User: The target is a NERD domain-containing protein from Alphaproteobacteria.

Target sequence: MRFPWSGGRHPCLDLLVETSDTLIGVESKRYEPYRPKTPTALSEAYWRPVWGDSMKGYEGIRDSLRDGSLSFRHLDAAQLVKHAFGLRTAGHRAPEYTDKRPVLLSLFAEPDTWPSGRAVSRTQINAHRDEVRHFADRVAGDEVAFVWCSYSDVLKAWSRSGDERLISHAAAIVERFRLPVDYNSILAQEDG

Starting binder: MIILKIDELSPDELLVTIRRDDDDDDDDIEEIVIYLFIGAHGFRLVDTTVEDGVTYKRFRRIR

Predicted complex (target, then binder):
């Protein structure tokens, strides 16, 4: 309810995955962490006293973003906080998600080049990873578990598995993610 | 938003239920996440059905 899912105009998770014992909110980013950003203000609804005693890390970040004592240049921390509160709310209020462990997954690309073909700054790539680690440290132990990985880290692990089907899956995903959709002519070059 | 539900029907069989909250552009995210969570565990897609806008994908483990 805190994140109305219908309507499509509110910030929403890209994907929600329900398993037998977990509820996983997935947020996927490609180039967004490496673009200039305007800080996002959190609505006052997120200061309602409804988060229990086990969301202190997320509440701390929420407060520090508003008072300016903490800022992130690459990580959209406000969006992650909103999604963590949304996942907690879903796990406590929705009958289908009761007793599921909430997990917020940040899944991100570390592209070599912009869609224009210019190189993406390695300084920005590394700074984004540092911010993700910092966010993770601050929310460690909270009710909503925060987990992160890059697409390349997962695909490397699969490529090294020795399992031919995992290697084939990794290759298919690498091809799909290597070329941005707005560079369709680049895909045609590879075909000939 | 896309919602995936993964049900383990048996040790060798998964049911994945896929719902879309809106009618946005195709996004590869659900396909990628299915590969990330399911393909890595040796499951093969054996059936896809669609009922009332909800997609049901059945997977079986390959030995």
């Amino acid at each position: 309810m805190r994140f109305p899912w219908s309507g499509g105009r509110h910030p929403c998770l890209d994907l929600l995955v329900e398993t037998s014992d977990t509820l996983i909110g997935v947020e996927s980013k490609r180039y967004e962490p490496y673009r200039p950003k305007t800080p996002t203000a959190l609505s006052e609804a997120y200061w309602r006293p409804v988060w229990g005693d086990s969301m202190k890390g997320y509440e701390g970040i929420r407060d520090s973003l508003r008072d300016g004592s903490l800022s992130f240049r690459h990580l959209d921390a406000a969006q992650l906080v909103k999604h963590a509160f949304g996942l907690r709310t879903a796990g406590h209020r929705a009958p289908e998600y009761t007793d599921k462990r909430p997990v917020l997954l940040s899944l991100f690309a570390e592209p070599d080049t912009w869609p224009s073909g210019r190189a993406v700054s390695r300084t920005q790539i590394n700074a984004h990873r540092d911010e993700v680690r910092h966010f993770a440290d601050r929310v460690a132990g909270d009710e909503v578990a925060f987990v992160w990985c890059s697409y390349s880290d997962v695909l490397k692990a699969w490529s090294r598995s020795g399992d031919e089907r995992l290697i084939s899956h990794a290759a298919a995903i690498v091809e799909r993610f290597r070329l941005p959709v707005d560079y369709n002519s680049i895909l045609a070059q590879e075909d000939g | 938003m896309i919602i995936l539900k993964i049900d383990e029907l048996s040790p060798d069989e998964l049911l994945v239920t896929i719902r879309r909250d809106d009618d946005d552009d195709d996004d590869d995210i659900e396909e990628i996440v299915i590969y990330l969570f399911i393909g890595a565990h040796g499951f093969r897609l054996v059936d896809t059905t669609v009922e009332d806008g909800v997609t049901y994908k059945r997977f079986r483990r390959i030995r």

All structures and binding effects here are computed, not measured.

The first design is Asp28Leu, in the binder's first helix, where aspartate grazes target Arg30. What is the expected effect on binding?

Expert: Essentially none, so the start remains the running best. The binder shifts and leucine meets target Tyr151 and Phe177, without a net benefit.

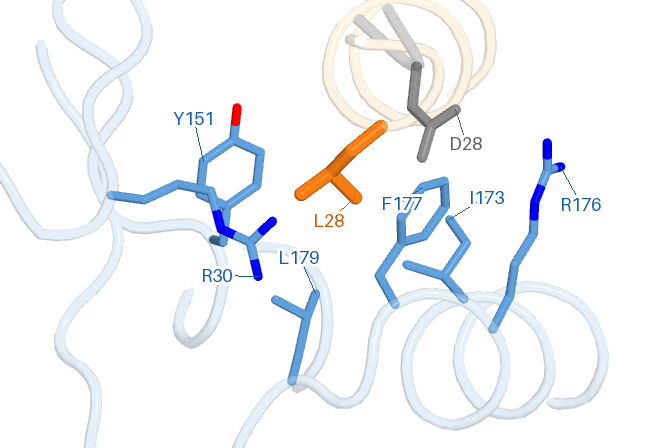
Asp28Leu near target Arg30, Tyr151 and Phe177, with the old side chain gray, the new one orange and target residues blue. Dashes in these pictures mark polar contacts in a single prediction; only those that persist from model to model count as bonds in the text.

User: Ile3, in the first strand, lightly touches target Leu16 and Tyr97. After Ile3Pro, how well does the binder bind?

Expert: Probably far less well, with no reliable pose. Proline lacks a backbone NH and likely distorts the strand that pairs with target Asp14, Leu16 and Glu18.

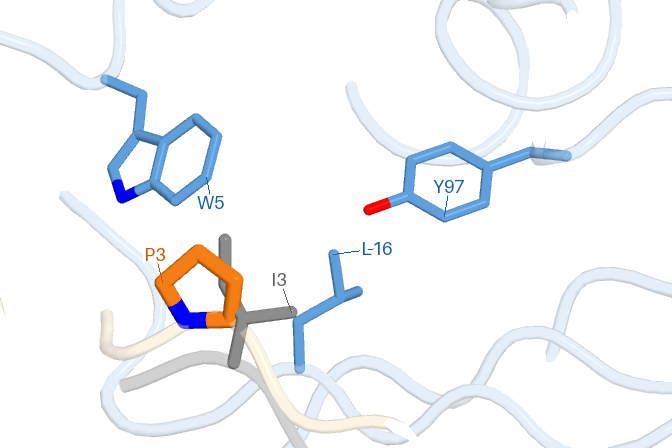
Ile3Pro, overlaid on the earlier pose, near target Leu16 and Tyr97.

User: Gly39, in the helix, has no stable target contact. Is Gly39Ile worth pursuing?

Expert: Yes, it is predicted to bind better and becomes the running best. The pose moves, but isoleucine finds no lasting contact either. Replacing flexible glycine may steady the helix.

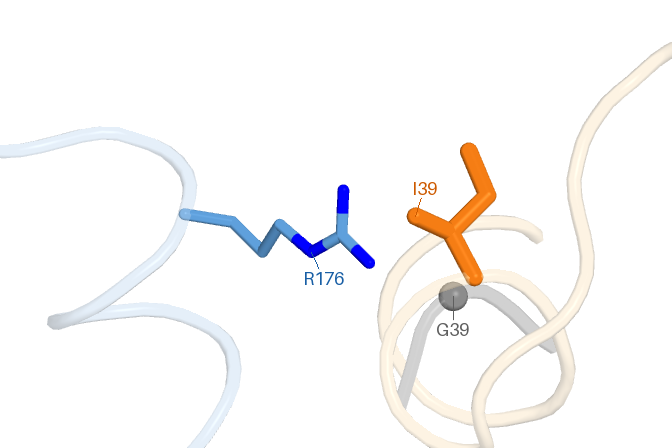
Gly39Ile near target Arg176, with the old binder overlaid on the new pose.

User: Asp28 now forms a salt bridge with target Arg30. What should Asp28Leu do on this background?

Expert: It is expected to enhance binding, and is carried forward. The binder repositions, placing leucine against target Tyr151, Ile173, Phe177 and Leu179, while binder Ile39 gains a backbone hydrogen bond to target Arg165. Fuller burial in this hydrophobic patch may explain why the same substitution now helps.

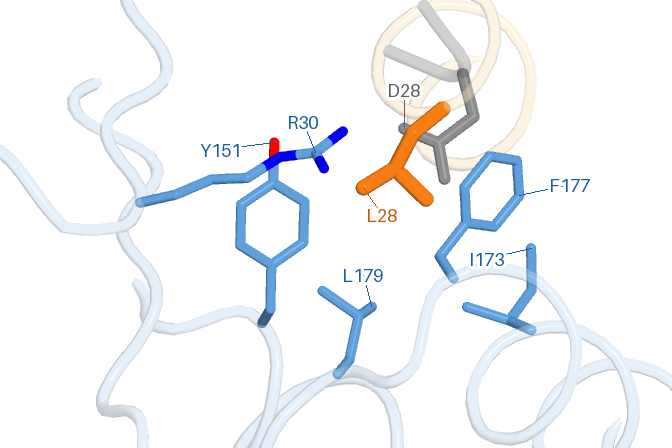
Asp28Leu among target Arg30, Tyr151, Ile173 and Phe177, with the old binder overlaid on the new pose.

User: Strand residue Ile2 rests on target Leu15 and makes backbone hydrogen bonds with Asp14 and Leu16. How is binding after Ile2Thr?

Expert: Probably much weaker. Threonine keeps those contacts, although binder Ala40 leaves target Leu166. The contacts do not explain so large a drop.

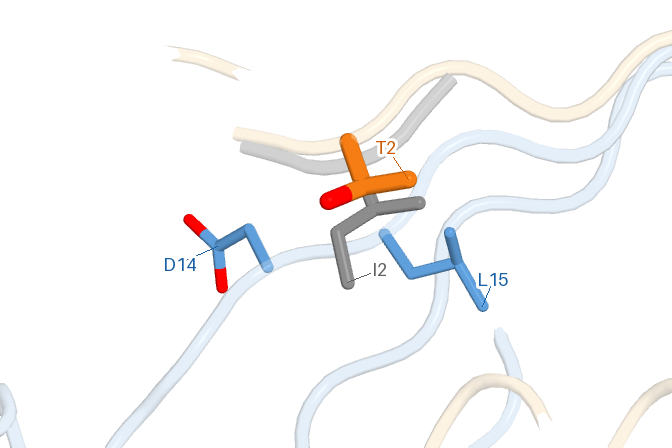
Ile2Thr beside target Asp14 and Leu15.

User: Ile39 bonds through its backbone to target Arg165. Is Ile39Ser worth pursuing?

Expert: No, predicted binding is far worse. Serine touches target Leu166, displacing binder Ala40 from it, and the Arg165 bond disappears. A larger nonpolar side chain may hold this end of the helix in place better.

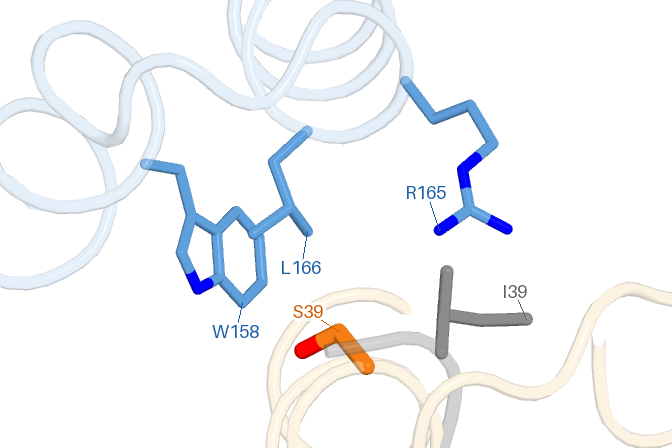
Ile39Ser near target Trp158, Arg165 and Leu166.

User: Helix residue Leu36 brushes target Leu105, Val154 and Trp158. What is expected from Leu36Trp?

Expert: It is expected to diminish binding. Tryptophan lies against target Cys149, Val154 and Trp158, but binder Met1, Ile6 and Leu28 each lose a contact. The bulky ring probably nudges the binder out of its fit.

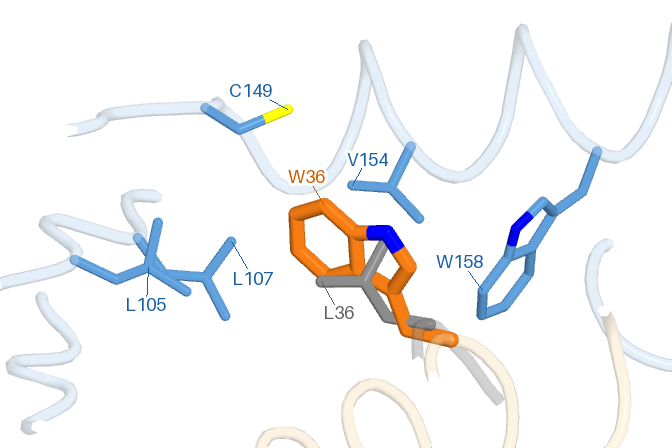
Leu36Trp among target Cys149, Val154 and Trp158.

User: Next come Met1Tyr, Ile2Arg, Ile3Val and Asp26Gly together. The binder's first residue touches target Leu13, Leu15 and Leu16, Ile2 pairs with the target strand, Ile3 touches target Met1, and loop residue Asp26 forms a salt bridge with target Arg30. How well does this design bind?

Expert: Probably far less well, and no dependable pose emerges. Arginine's charge beside target Leu15 or the removed salt bridge could contribute, but neither is tested alone.

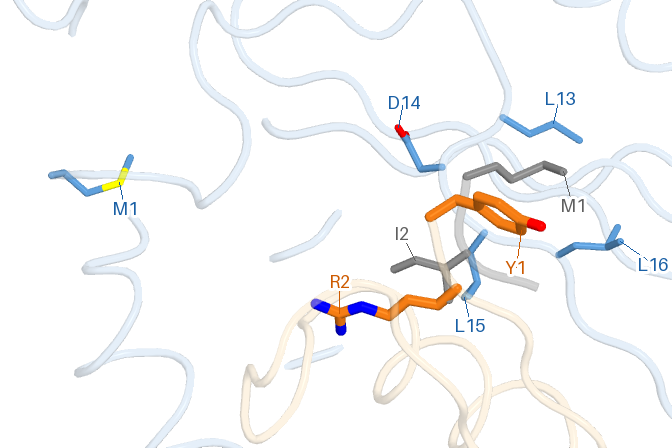
Met1Tyr and Ile2Arg near target Leu13, Leu15 and Leu16.

User: Helix residue Ile29 sits against target Asp14, Leu15, Val26 and Ser28. Is Ile29Val worth pursuing?

Expert: Not for binding, which is predicted to stay about the same, so Ile29 remains. Valine keeps only target Leu15, suggesting that the other contacts add little.

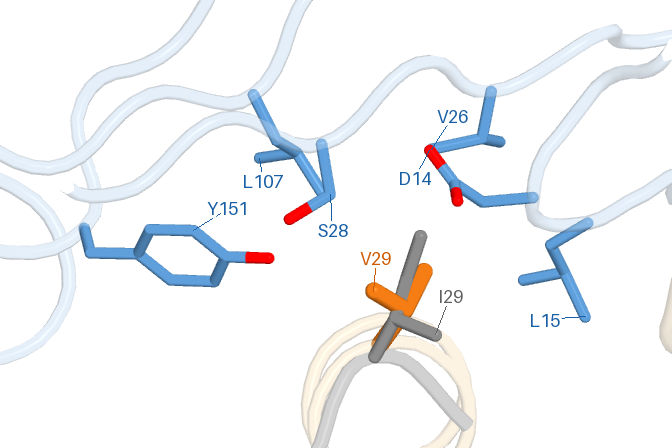
Ile29Val near target Asp14, Leu15, Val26 and Ser28.

User: Consider Ile2Thr, Asp27Glu, Leu28Glu and Ile29Leu. Ile2 and Ile29 both touch target Leu15, helix residue Asp27 grazes target Arg176, and Leu28 fills the patch around target Phe177. What is the expected effect?

Expert: About none, and the running best stands. Thr2 and Leu29 still touch target Leu15, Glu27 has no steady partner, and Glu28 retains only target Phe177. The backbone bonds to target Arg165 also go. The contacts leave this tolerance unexplained, but the cost of Ile2Thr evidently depends on context.

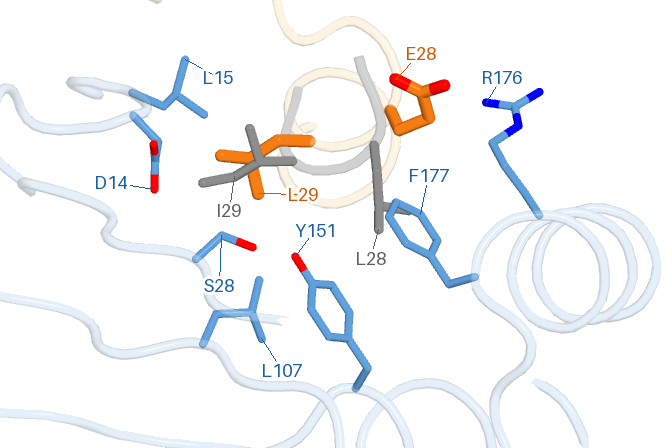
Ile29Leu and Leu28Glu near target Leu15, Tyr151 and Phe177.

User: Another design combines Leu4Met, Asp27Glu, Ile32Met and Ile39Val. Strand residue Leu4 touches target Val17 and pairs with Leu16 and Glu18. In the helix, Asp27 grazes target Arg176, Ile32 meets Tyr151 and Ile173, and Ile39 bonds to Arg165. How does it bind?

Expert: Probably better, and it becomes the running best. Met4 keeps its contacts and adds target Leu15, Glu27 forms a salt bridge with target Arg176, and Met32 lies across target Tyr151, Val154 and Trp158. Val39 preserves the backbone bond. Longer side chains may reach their partners more easily, though no single substitution can be credited.

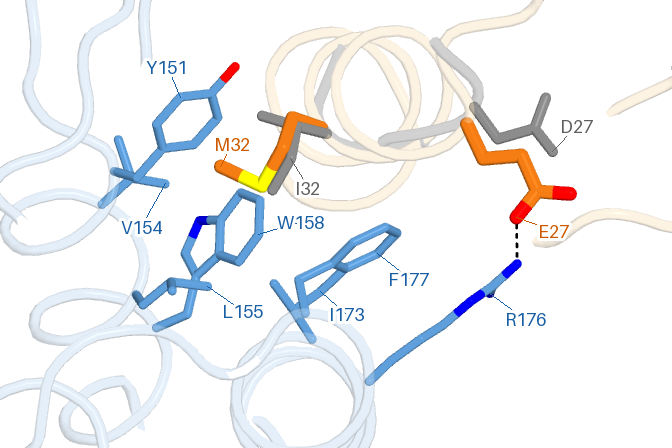
Ile32Met and Asp27Glu near target Tyr151, Val154, Trp158 and Arg176.

User: Strand residue Ile6 touches target Val17 and Thr19 and pairs with Glu18. Is Ile6Glu worth pursuing?

Expert: No, it is predicted to bind far worse, with no trustworthy pose. Glutamate probably sacrifices hydrophobic packing while bringing negative charge near target Glu18.

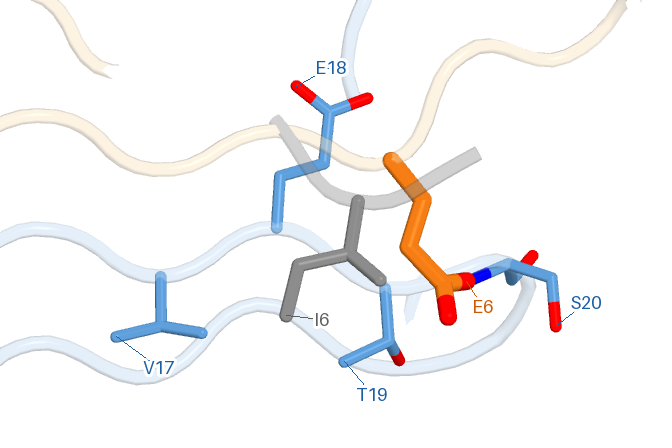
Ile6Glu beside target Val17, Glu18 and Thr19.

User: What is expected from Ile6Thr, Ile29Gly, Glu31Gln and Ile62Thr? Ile6 covers target Val17, Ile29 covers target Leu15, helix residue Glu31 forms a salt bridge with target Arg176, and loop residue Ile62 touches target Arg165.

Expert: Binding is expected to fall sharply. Thr6 keeps only its backbone pairing, Gly29 scarcely reaches the target, Gln31 trades the salt bridge for contact with target Phe177, and Thr62 disengages. Lost packing and charge pairing may add up, but their shares are unknown.

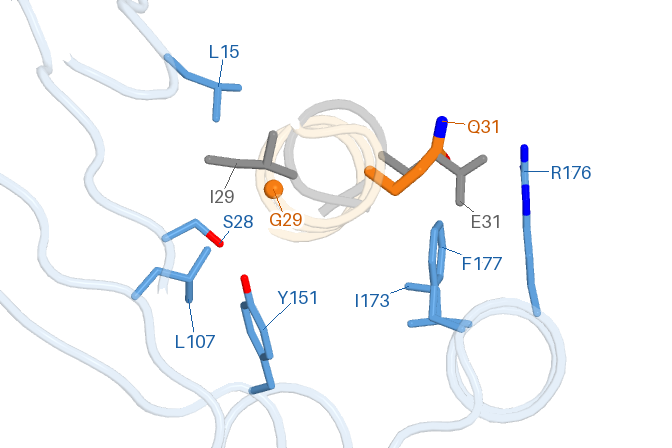
Ile29Gly and Glu31Gln near target Leu15, Arg176 and Phe177.

User: Now take Ile6Thr, Met32Val, Tyr35Phe and Val39Met. Ile6 covers target Val17, while in the helix Met32 and Tyr35 flank target Trp158 and Val39 bonds to target Arg165. How is binding afterward?

Expert: Probably weaker. Thr6 again loses its packing, Val32 touches target Leu107 and Tyr151 but misses Trp158, and Met39 exchanges the Arg165 bond for contact with target His169. Phe35 adds target Ala170 and Ile173, which apparently cannot offset the combined losses.

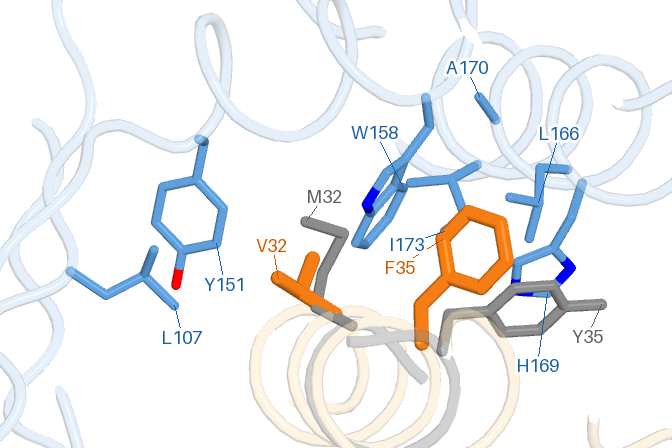
Tyr35Phe and Met32Val near target Tyr151, Trp158, His169 and Ile173.

User: Is Lys5His with Glu27Leu, Ile29Met and Met32Arg worth pursuing? Strand residue Lys5 touches target Glu18, Glu27 pairs with target Arg176, and Ile29 and Met32 cover target Leu15 and Trp158, respectively.

Expert: No, modelled binding is far worse. His5 still touches target Glu18, but Leu27 loses the salt bridge and the pose shifts. Met29 moves to target Ile173 and Phe177, and Arg32 hydrogen-bonds to target His169. Arginine may be incompatible with methionine's hydrophobic site, though that effect is not isolated.

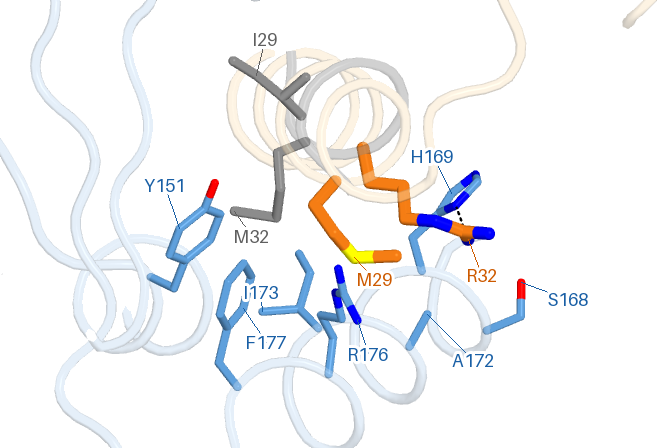
Ile29Met and Met32Arg near target His169, Ile173 and Phe177.

User: Which design is best overall?

Expert: The one carrying Leu4Met, Asp27Glu, Asp28Leu, Ile32Met and Gly39Val. It is predicted to bind far better than the start, with a confidently modelled interface.

Final binder: MIIMKIDELSPDELLVTIRRDDDDDDELIEEMVIYLFIVAHGFRLVDTTVEDGVTYKRFRRIR

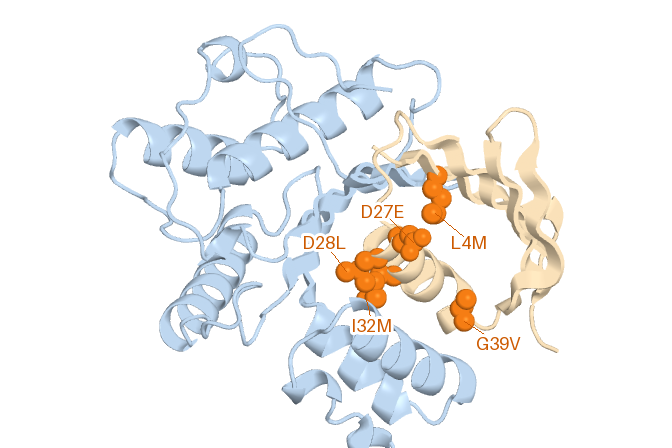
The final complex, with the target pale blue, the binder pale orange and side chains differing from the start as orange spheres.

User: What does this target want from a binder?

Expert: The predictions favor a strand whose positions 2, 4 and 6 pair with target Asp14, Leu16 and Glu18 and lay hydrophobic side chains over Leu15 and Val17.

They also favor a helix with a nonpolar face: leucine at 28 against target Tyr151, Ile173 and Phe177, an aliphatic residue at 29 against target Leu15, and methionine at 32 and an aromatic at 35 against target Trp158. Isoleucine or valine suits 39, near target Arg165. Glutamates at 27 and 31 complement target Arg176, although their support, like that for 32 and 35, comes only from combined substitutions.

The predictions argue against proline at 3, glutamate at 6, tryptophan at 36, and glycine or serine at 39, with threonine at 2 risky depending on context.